# Fitting a minibinder to a bacterial helix-turn-helix protein

The binder covers a mixed surface on its target, a bacterial HTH cro/C1-type domain-containing protein. Leucines and aromatic side chains form a hydrophobic patch, with acidic residues beside it and along a neighbouring helix. The binder is an 81-residue minibinder that meets this surface with two helices.

Target sequence: MNTKEVFGKRFKEIRKKFGYTQDKMAEIAGIEPQSISKIESGKNFPLLSNLDKIATKLGISLEDFFDYKHIETDENMRTEIVEIFDSLNIQDKQKLLRLARVLKI

Starting binder: GFEGLSPDQRRHLIYLYKREARRAEQSYNLAAEGVAGAREEVKRGEMTEEQAEDKFATLNKMRERKDATKANAEAKIAELQ

Modelled complex:
Amino acid sequence: MNTKEVFGKRFKEIRKKFGYTQDKMAEIAGIEPQSISKIESGKNFPLLSNLDKIATKLGISLEDFFDYKHIETDENMRTEIVEIFDSLNIQDKQKLLRLARVLKI
Amino acid sequence: GFEGLSPDQRRHLIYLYKREARRAEQSYNLAAEGVAGAREEVKRGEMTEEQAEDKFATLNKMRERKDATKANAEAKIAELQ
């Protein structure tokens, strides 16, 4: 996943945190809805001037758009699952495996 | 210190610091893209160098914090192992 795609996912995460549709986010930002869609899909990186305006209107800092929280790619999910498993004692490893088997069915 | 930790607590802390280091590195890289984008805005005349200077400072300060966060997390992992 390239950096624009990672940013797009973070941007979408923030929009959803505020409960906004793409159209509402575009209205708040004063830009076209298709610009929001292109940002979130990783096709465009927004002008920093526009990001600063959005952050101000949302009451968050510009930095919040660049603070990686959690990106659910297959590779990232696999990495975290392995890290979780490695952190568990044997009893909890067994519980995790039982839960995974339930989901498989 | 990490004195008095059970094996379970030790493993859990290692997981938390690994996650913190990974997230810090990704935030660092993301902010670097923001700095590169702002340089392109200046180059295209969409932002003056003065307008961009504050944004460079903000994002580069963030990068410094994330680099320090990653380094601290890695040091903690080494101590726990």

Every structure and binding effect here is a model's estimate, presumably reasonable but never measured. Each round makes substitutions in the baseline, the best binder so far, and is compared with it. Because substitutions come in groups, their individual effects remain uncertain.

## Helix 1 and the edges of the site

Round 1. What do R11L and E41R do to binding?

Prediction: Affinity is lower, and the baseline stays. Binder Arg11 lies against target Ser87, while binder Glu41 touches target Leu47 and Leu48 and hydrogen-bonds to the Leu48 backbone. The variant has no reliable pose. One substitution removes a charge and the other reverses one, so either could be responsible.

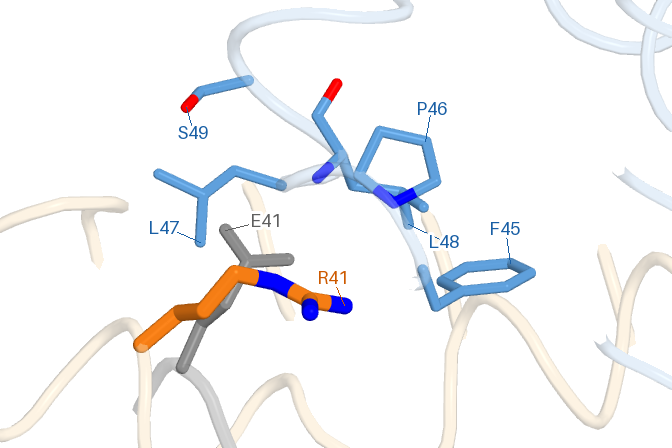
E41R is laid onto the earlier pose near target Leu47 and Leu48, with the old side chain gray, the new one orange and target residues blue. In every panel, a dashed line is a polar contact in that particular model; the text goes by what most predictions agree on, which may be fewer bonds.

Round 2. How does the binder fare with S27R and E33A?

Prediction: It is predicted to bind far more tightly, and both substitutions enter the baseline. Binder Ser27 hydrogen-bonds to target Asp67 and the Tyr68 backbone, whereas Arg27 rests against target Glu63, Phe66 and Asp67. Arginine plausibly suits this spot, offering a long stem to the ring and positive charge near the acids. Binder Glu33 packs against target Thr3 and Phe45, but Ala33 only grazes Thr3.

The pose shifts too. Binder Arg22, Ala31 and Val35 gain contact with target Glu80, Phe66 and Leu48, respectively, while binder Asp8 loses its hydrogen bond to target Asn89.

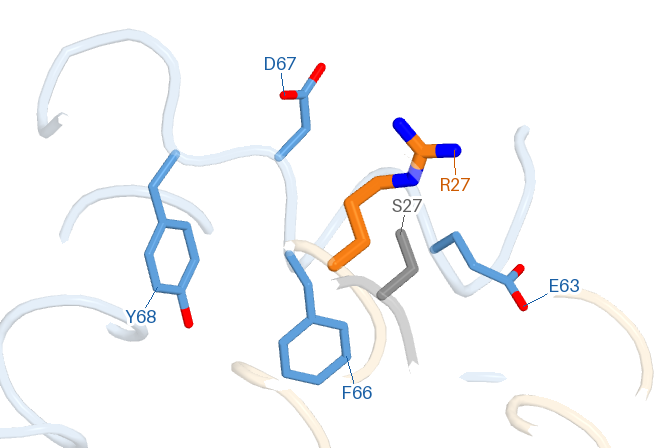
S27R is shown with target Glu63, Phe66, Asp67 and Tyr68.

Round 3. What follows from A33R with D54P?

Prediction: The pair is predicted to be very damaging and is dropped. No dependable complex emerges. Arginine adds bulk where binder Ala33 skims target Thr3. Proline cannot reproduce the hydrogen bond from binder Asp54 to target Ser49, and it may distort helix 2.

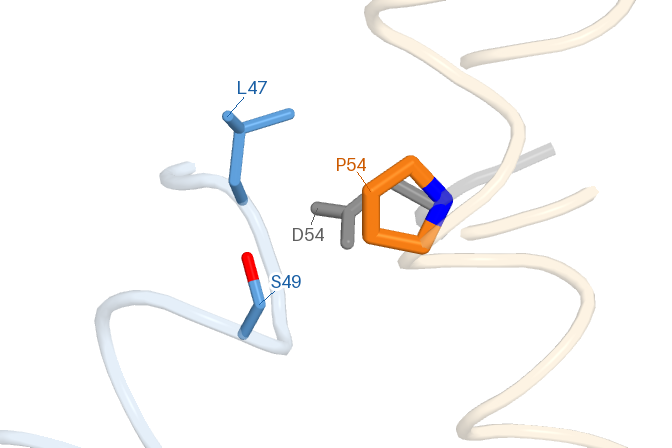
D54P is laid onto the earlier pose beside target Leu47 and Ser49.

Round 4. How do R11N, R22Y and K55I compare with the baseline?

Prediction: Predicted affinity is much lower, so none is kept. The binder's placement becomes uncertain. In the baseline, binder Arg22 forms salt bridges with target Glu80 and Glu83, which neutral tyrosine cannot replace. The other substitutions shorten the side chains that reach target Ser87 and Leu47.

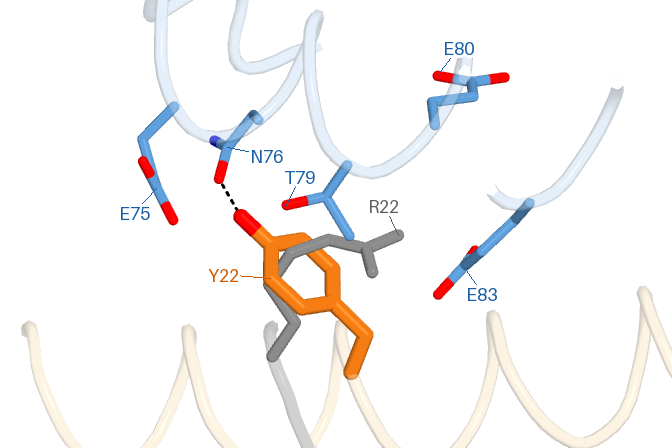
R22Y is shown with target Asn76, Thr79, Glu80 and Glu83.

Round 5. What happens with K18M, R19E and R27H?

Prediction: The variant is predicted to bind far more weakly and is discarded. Binder Lys18 touches target Glu83, binder Arg19 brushes Glu80 and Glu83, and binder Arg27 sits by Glu63 and Asp67. All three substitutions take positive charge away from acidic surface, which may explain why no convincing pose remains.

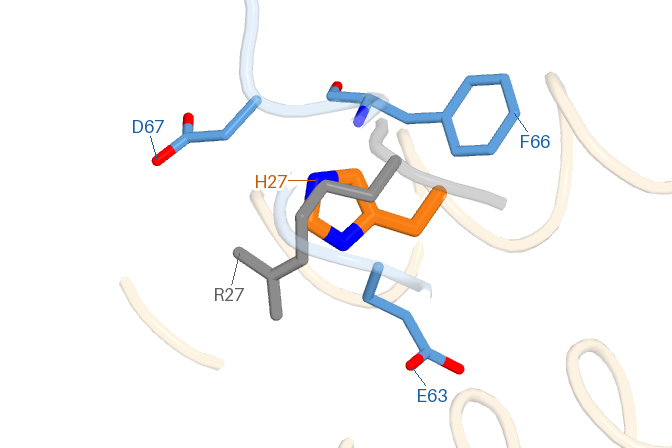
R27H is laid onto the earlier pose beside target Glu63, Phe66 and Asp67.

## The hydrophobic patch and its surroundings

Round 6. What is the effect of L30F and M62R?

Prediction: Predicted affinity falls steeply, leaving the baseline unchanged. Binder Leu30 rests on target Phe66 and Tyr68, and binder Met62 on target Leu62, Glu63 and Phe66. Phenylalanine preserves hydrophobic character, whereas arginine brings charge to a largely nonpolar spot. That makes M62R the likelier problem, although the variant gives no trustworthy pose to check.

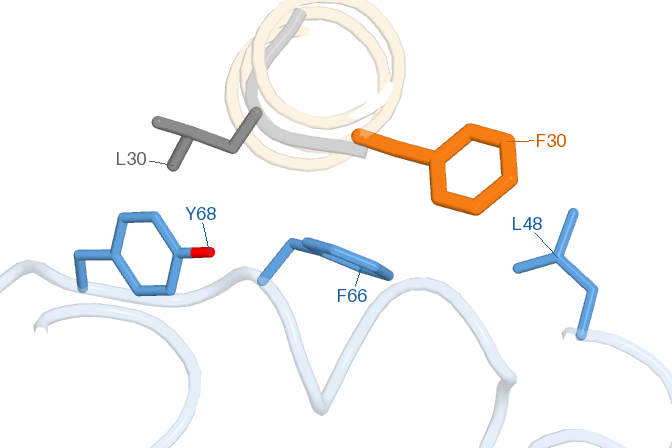
L30F is shown with target Leu48, Phe66 and Tyr68.

Round 7. Where do Y15M and A33L leave the design?

Prediction: It is predicted to bind much more weakly, and neither substitution stays. Binder Tyr15 hydrogen-bonds to target Glu80 and lies across Glu83, Ile84 and Ser87. Methionine has neither the hydroxyl nor the flat ring for this job, and leucine enlarges binder position 33 near target Thr3. The model cannot settle on a complex.

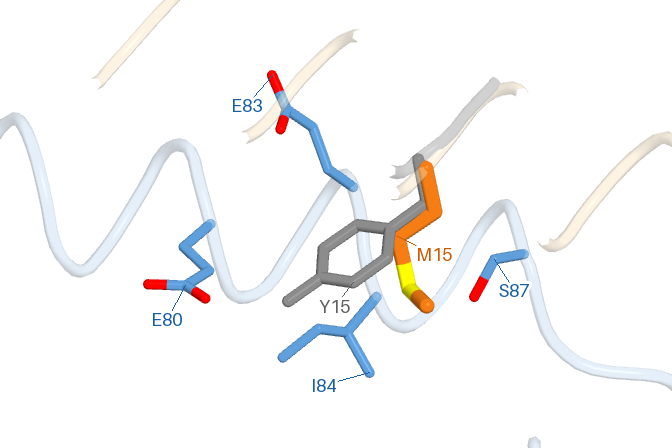
Y15M is laid onto the earlier pose near target Glu80, Glu83, Ile84 and Ser87.

Round 8. How does the interface respond to G34Y and T58Y?

Prediction: These are predicted to be severely damaging and are set aside. Binder Gly34 lightly touches target Thr3 and Phe45, and binder Thr58 meets target Leu48. Large rings in place of such small residues may crowd the interface, but the variant's pose is too uncertain to show it.

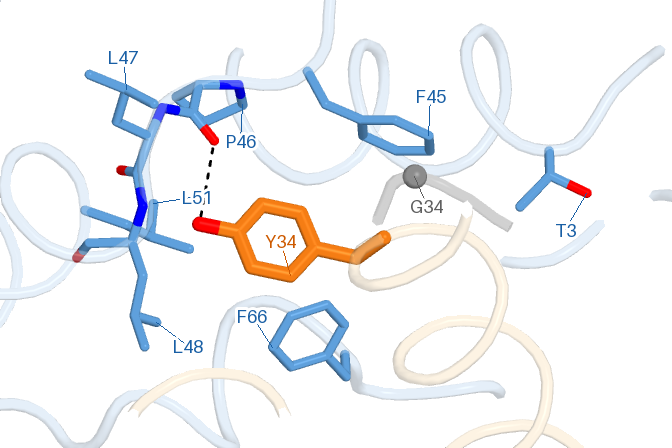
G34Y is shown with target Thr3, Phe45, Leu48 and Phe66.

Round 9. What comes of R23L, Q26E and R65Y?

Prediction: Predicted affinity is far lower, with no reliable pose, so the baseline stands. Binder Arg23 has no consistent partner, and binder Gln26 only skims target Ile71, Glu72 and Asn76. Binder Arg65, however, forms a salt bridge with target Glu63 that tyrosine cannot make. Each substitution also makes the binder more negative, probably a poor match for this surface.

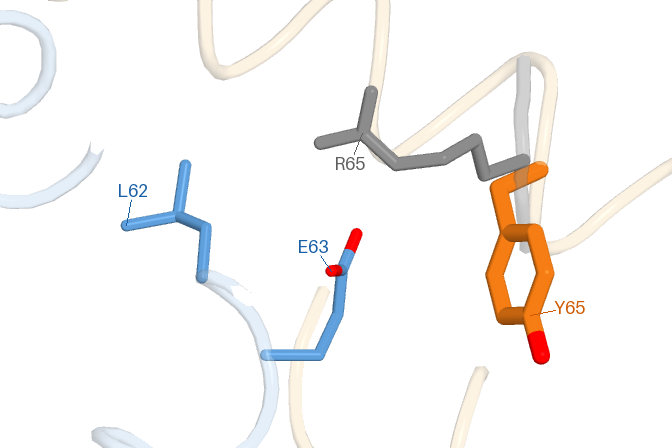
R65Y is laid onto the earlier pose beside target Leu62 and Glu63.

Round 10. What do R11K, Y15R and D54E do together?

Prediction: The binder is predicted to bind far more weakly, and all three are rejected. R11K and D54E preserve charge but alter reach toward target Ser87 and Ser49. Y15R removes the ring lying against target Ile84, perhaps the greater loss. No credible arrangement of the chains is found.

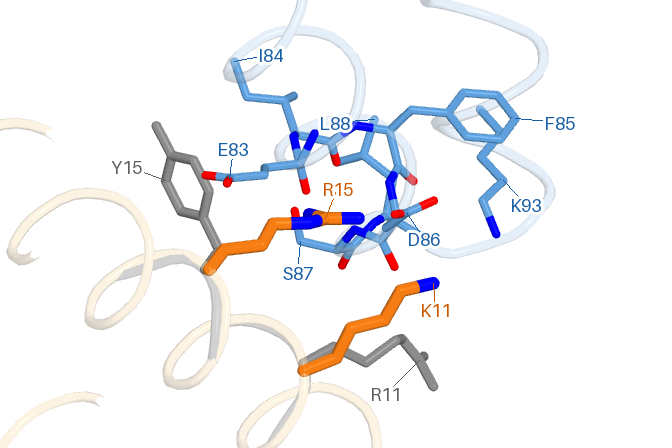
Y15R and R11K are laid onto the earlier pose near target Glu83, Ile84 and Ser87.

Round 11. How does binding change with L30W and V35L?

Prediction: Predicted affinity is lower, and the pair is not kept. Binder Trp30 retains Leu30's contact with target Tyr68 and reaches Ile71, but leaves Phe66. Binder Leu35 loses the steady contact Val35 makes with target Leu48. Binder Gln51 gains target Leu47 and binder Asp54 bonds to the Leu48 backbone, but these gains apparently fail to offset the lost hydrophobic packing.

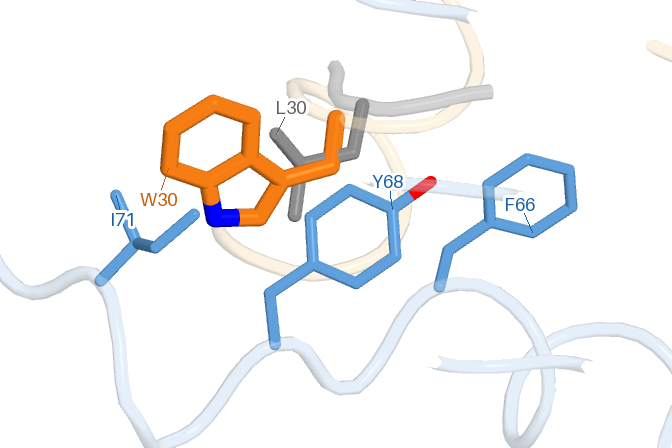
L30W is shown with target Phe66, Tyr68 and Ile71.

Round 12. What is expected from A31L, V35L and D54L?

Prediction: The set is predicted to be very damaging and is left behind. Binder Ala31 and Val35 already touch target Phe66 and Leu48, so leucines may be too large. D54L also removes the group that hydrogen-bonds to target Ser49. The resulting placement is unreliable.

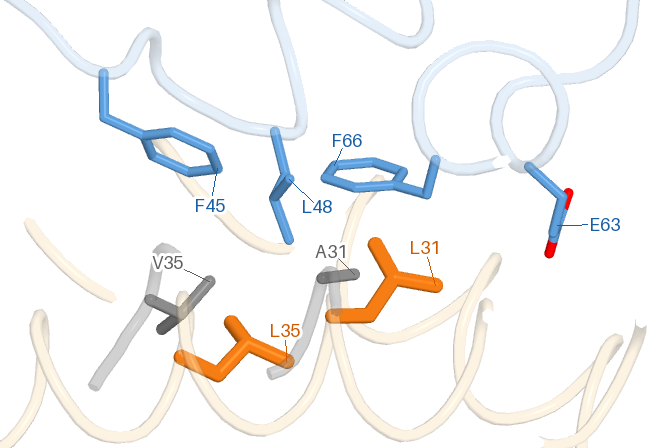
A31L and V35L are laid onto the earlier pose near target Phe45, Leu48, Glu63 and Phe66.

## Helix 2 and the target's Leu47–Ser49 stretch

Round 13. How do R11F, L30I and K55E affect the design?

Prediction: Predicted affinity is higher, and all three join the baseline. Binder Phe11 gives up Arg11's contact with target Ser87, while binder Ile30 keeps target Phe66 and Tyr68. Where binder Lys55 touches only target Leu47, Glu55 packs against Leu47 and Leu48 and hydrogen-bonds to the Leu48 and Ser49 backbone and the Ser49 side chain.

A carboxylate can accept hydrogen bonds that lysine cannot, making K55E the likeliest contributor. Elsewhere, binder Tyr15, Lys18 and Arg22 lose some packing, and binder Arg23 approaches the like-charged target Lys69.

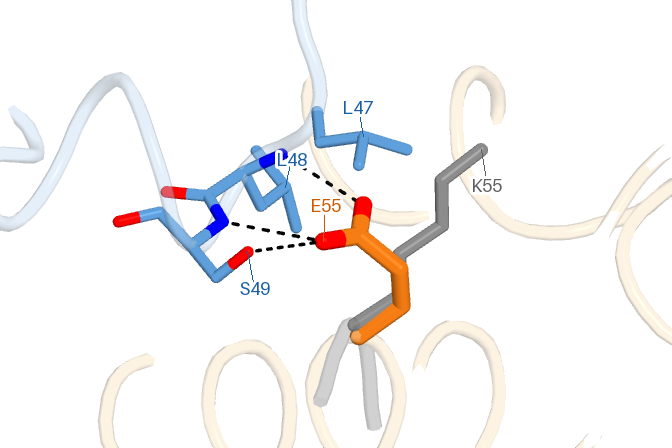
K55E is shown with target Leu47, Leu48 and Ser49, the old binder laid onto the new pose.

Round 14. What results from I30M, D54V and E55Y?

Prediction: Much weaker binding is predicted, and the baseline holds. Methionine changes the shape facing target Phe66 and Tyr68, and valine replaces binder Asp54, which now only brushes target Ser49. Tyrosine removes the carboxylate that binder Glu55 offers the target backbone, a plausible reason that no firm pose appears.

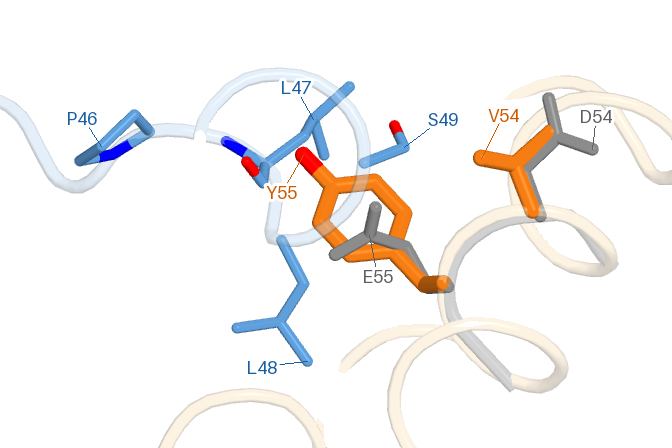
E55Y and D54V are laid onto the earlier pose near target Leu47, Leu48 and Ser49.

Round 15. How does the design fare with E55R and L59Y?

Prediction: Predicted affinity drops sharply, so neither is retained. Arginine replaces the hydrogen-bond acceptor at binder position 55 with a donor. Tyrosine adds bulk where binder Leu59 meets target Leu48. Either might unsettle helix 2, and the model finds no dependable fit.

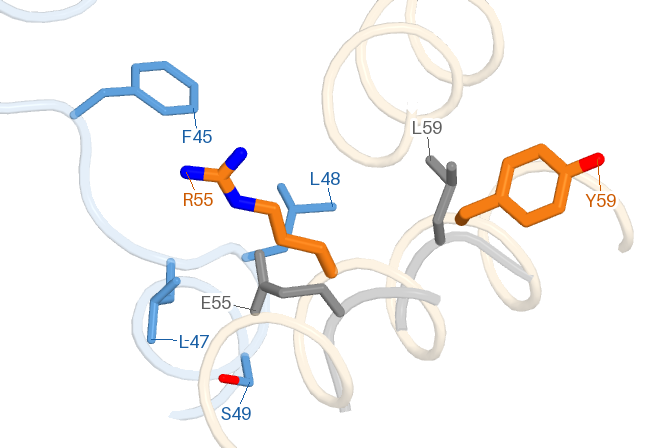
E55R and L59Y are laid onto the earlier pose near target Leu47, Leu48 and Ser49.

Round 16. What do A31V and E55M bring?

Prediction: They are predicted to be highly damaging and are dropped. The binder adopts a different pose, in which its Val31 touches target Leu62 and Glu63 as well as Ala31's partner, Phe66. Binder Met55 keeps only target Leu48, losing Leu47 and the hydrogen bonds. Extra contact in one place need not mean a better overall fit.

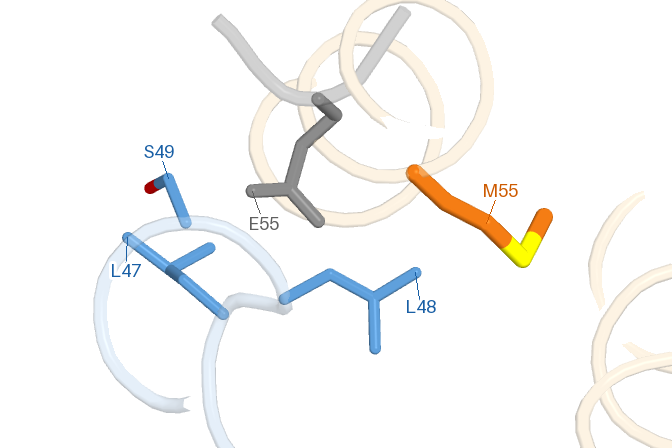
E55M is shown with target Leu47, Leu48 and Ser49.

## The aromatic patch and the acidic helix

Round 17. What happens with F11R and I30F?

Prediction: The binder is predicted to bind more tightly, and this variant becomes the baseline. Binder Arg11 regains target Ser87. Binder Phe30 keeps Ile30's contacts with target Phe66 and Tyr68 and adds Ile71, so its ring seems to span the patch well. This supports suspecting M62R in round 6, although the background differs.

Binder Tyr15 recovers target Ile84 and its hydrogen bond to Glu80, and binder Lys18 returns to Glu83. Binder Arg23 moves away from target Lys69, while binder Glu55 loses its bond to the Ser49 side chain.

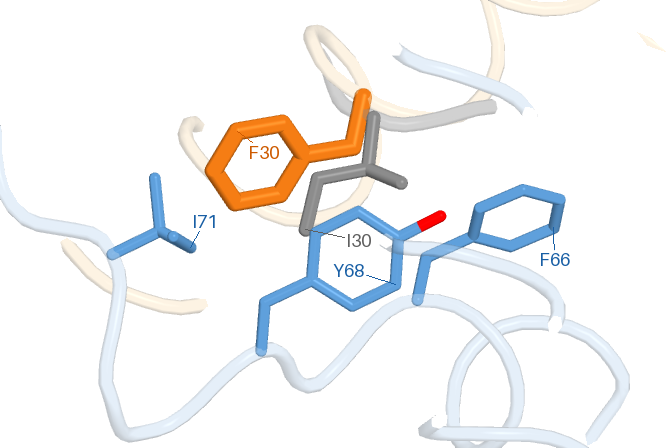
I30F is shown with target Phe66, Tyr68 and Ile71, the old binder laid onto the new pose.

Round 18. What is the outcome of K18E, R22L and E55P?

Prediction: Predicted affinity is far lower, and none is adopted. K18E puts an acid next to target Glu83, and R22L removes the side chain that bridges to target Glu80 and Glu83. E55P removes the acceptor for the target backbone and may kink helix 2. Any of these could explain the absence of a convincing pose.

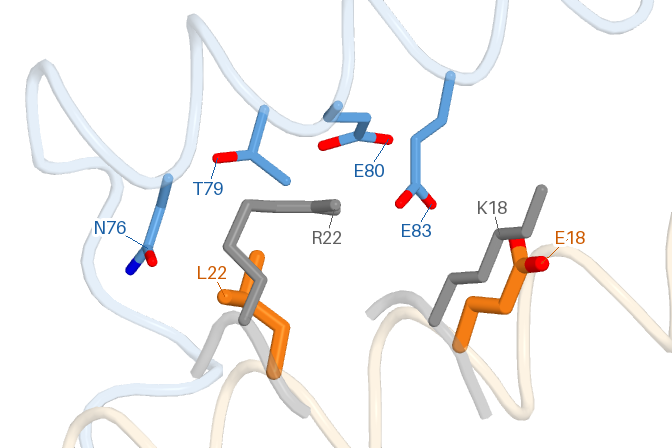
R22L and K18E are shown with target Asn76, Thr79, Glu80 and Glu83.

Round 19. How do Y15W and K18L compare with the baseline?

Prediction: The variant is predicted to bind more weakly and is not kept. Binder Trp15 touches target Glu83, Asp86 and Ser87, but loses Tyr15's hydrogen bond to Glu80 and its contact with Ile84. Binder Leu18 no longer holds target Glu83. Binder Arg23 gains a salt bridge to Glu83, but binder Arg22 loses its bridge to Glu80. The rearranged network seems a poorer match.

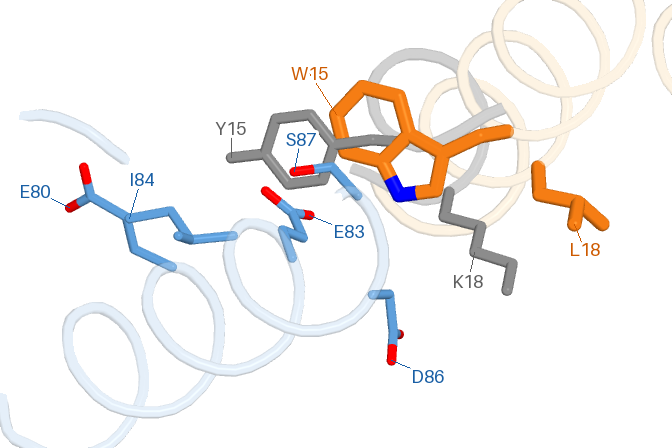
Y15W and K18L are shown with target Glu80, Glu83, Ile84, Asp86 and Ser87.

## The whole interface

The best design comes from round 17 and carries S27R, L30F, E33A and K55E. Its interface is modelled with confidence, and it is predicted to bind far more tightly than the starting binder.

Final binder: GFEGLSPDQRRHLIYLYKREARRAEQRYNFAAAGVAGAREEVKRGEMTEEQAEDEFATLNKMRERKDATKANAEAKIAELQ

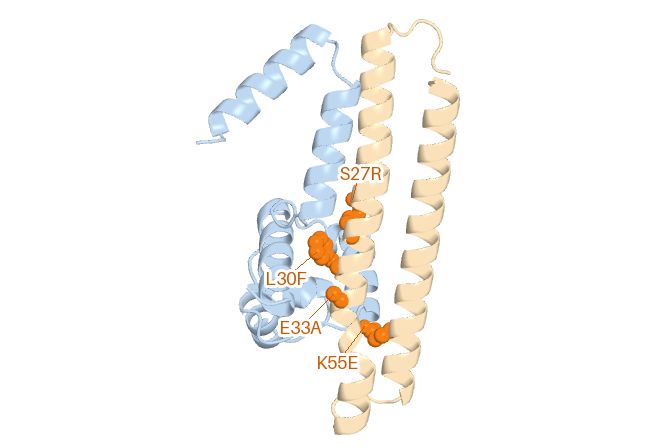
The final complex shows the target in pale blue, the binder in pale orange and side chains that differ from the start as orange spheres.

At the hydrophobic centre, the predictions favor binder Phe30 across target Phe66, Tyr68 and Ile71, with binder Ala31 and Met62 also against Phe66. Binder Val35, Thr58 and Leu59 surround target Leu48. Binder position 55 appears to need glutamate, which accepts hydrogen bonds from the Leu48 and Ser49 backbone.

On the acidic surface, they favor positive binder side chains: Arg27 and Arg65 near target Glu63, and Lys18 and Arg22 near Glu83. Binder Tyr15 supplies a ring for target Ile84 and a hydroxyl for Glu80, while binder Arg11 reaches target Ser87.

The predictions argue against removing positive charge that faces the acids, placing proline in helix 2, using tryptophan at binder position 15 or 30, and enlarging binder positions 31 and 33 to 35. These cautions all rest on grouped substitutions, so each is an inference.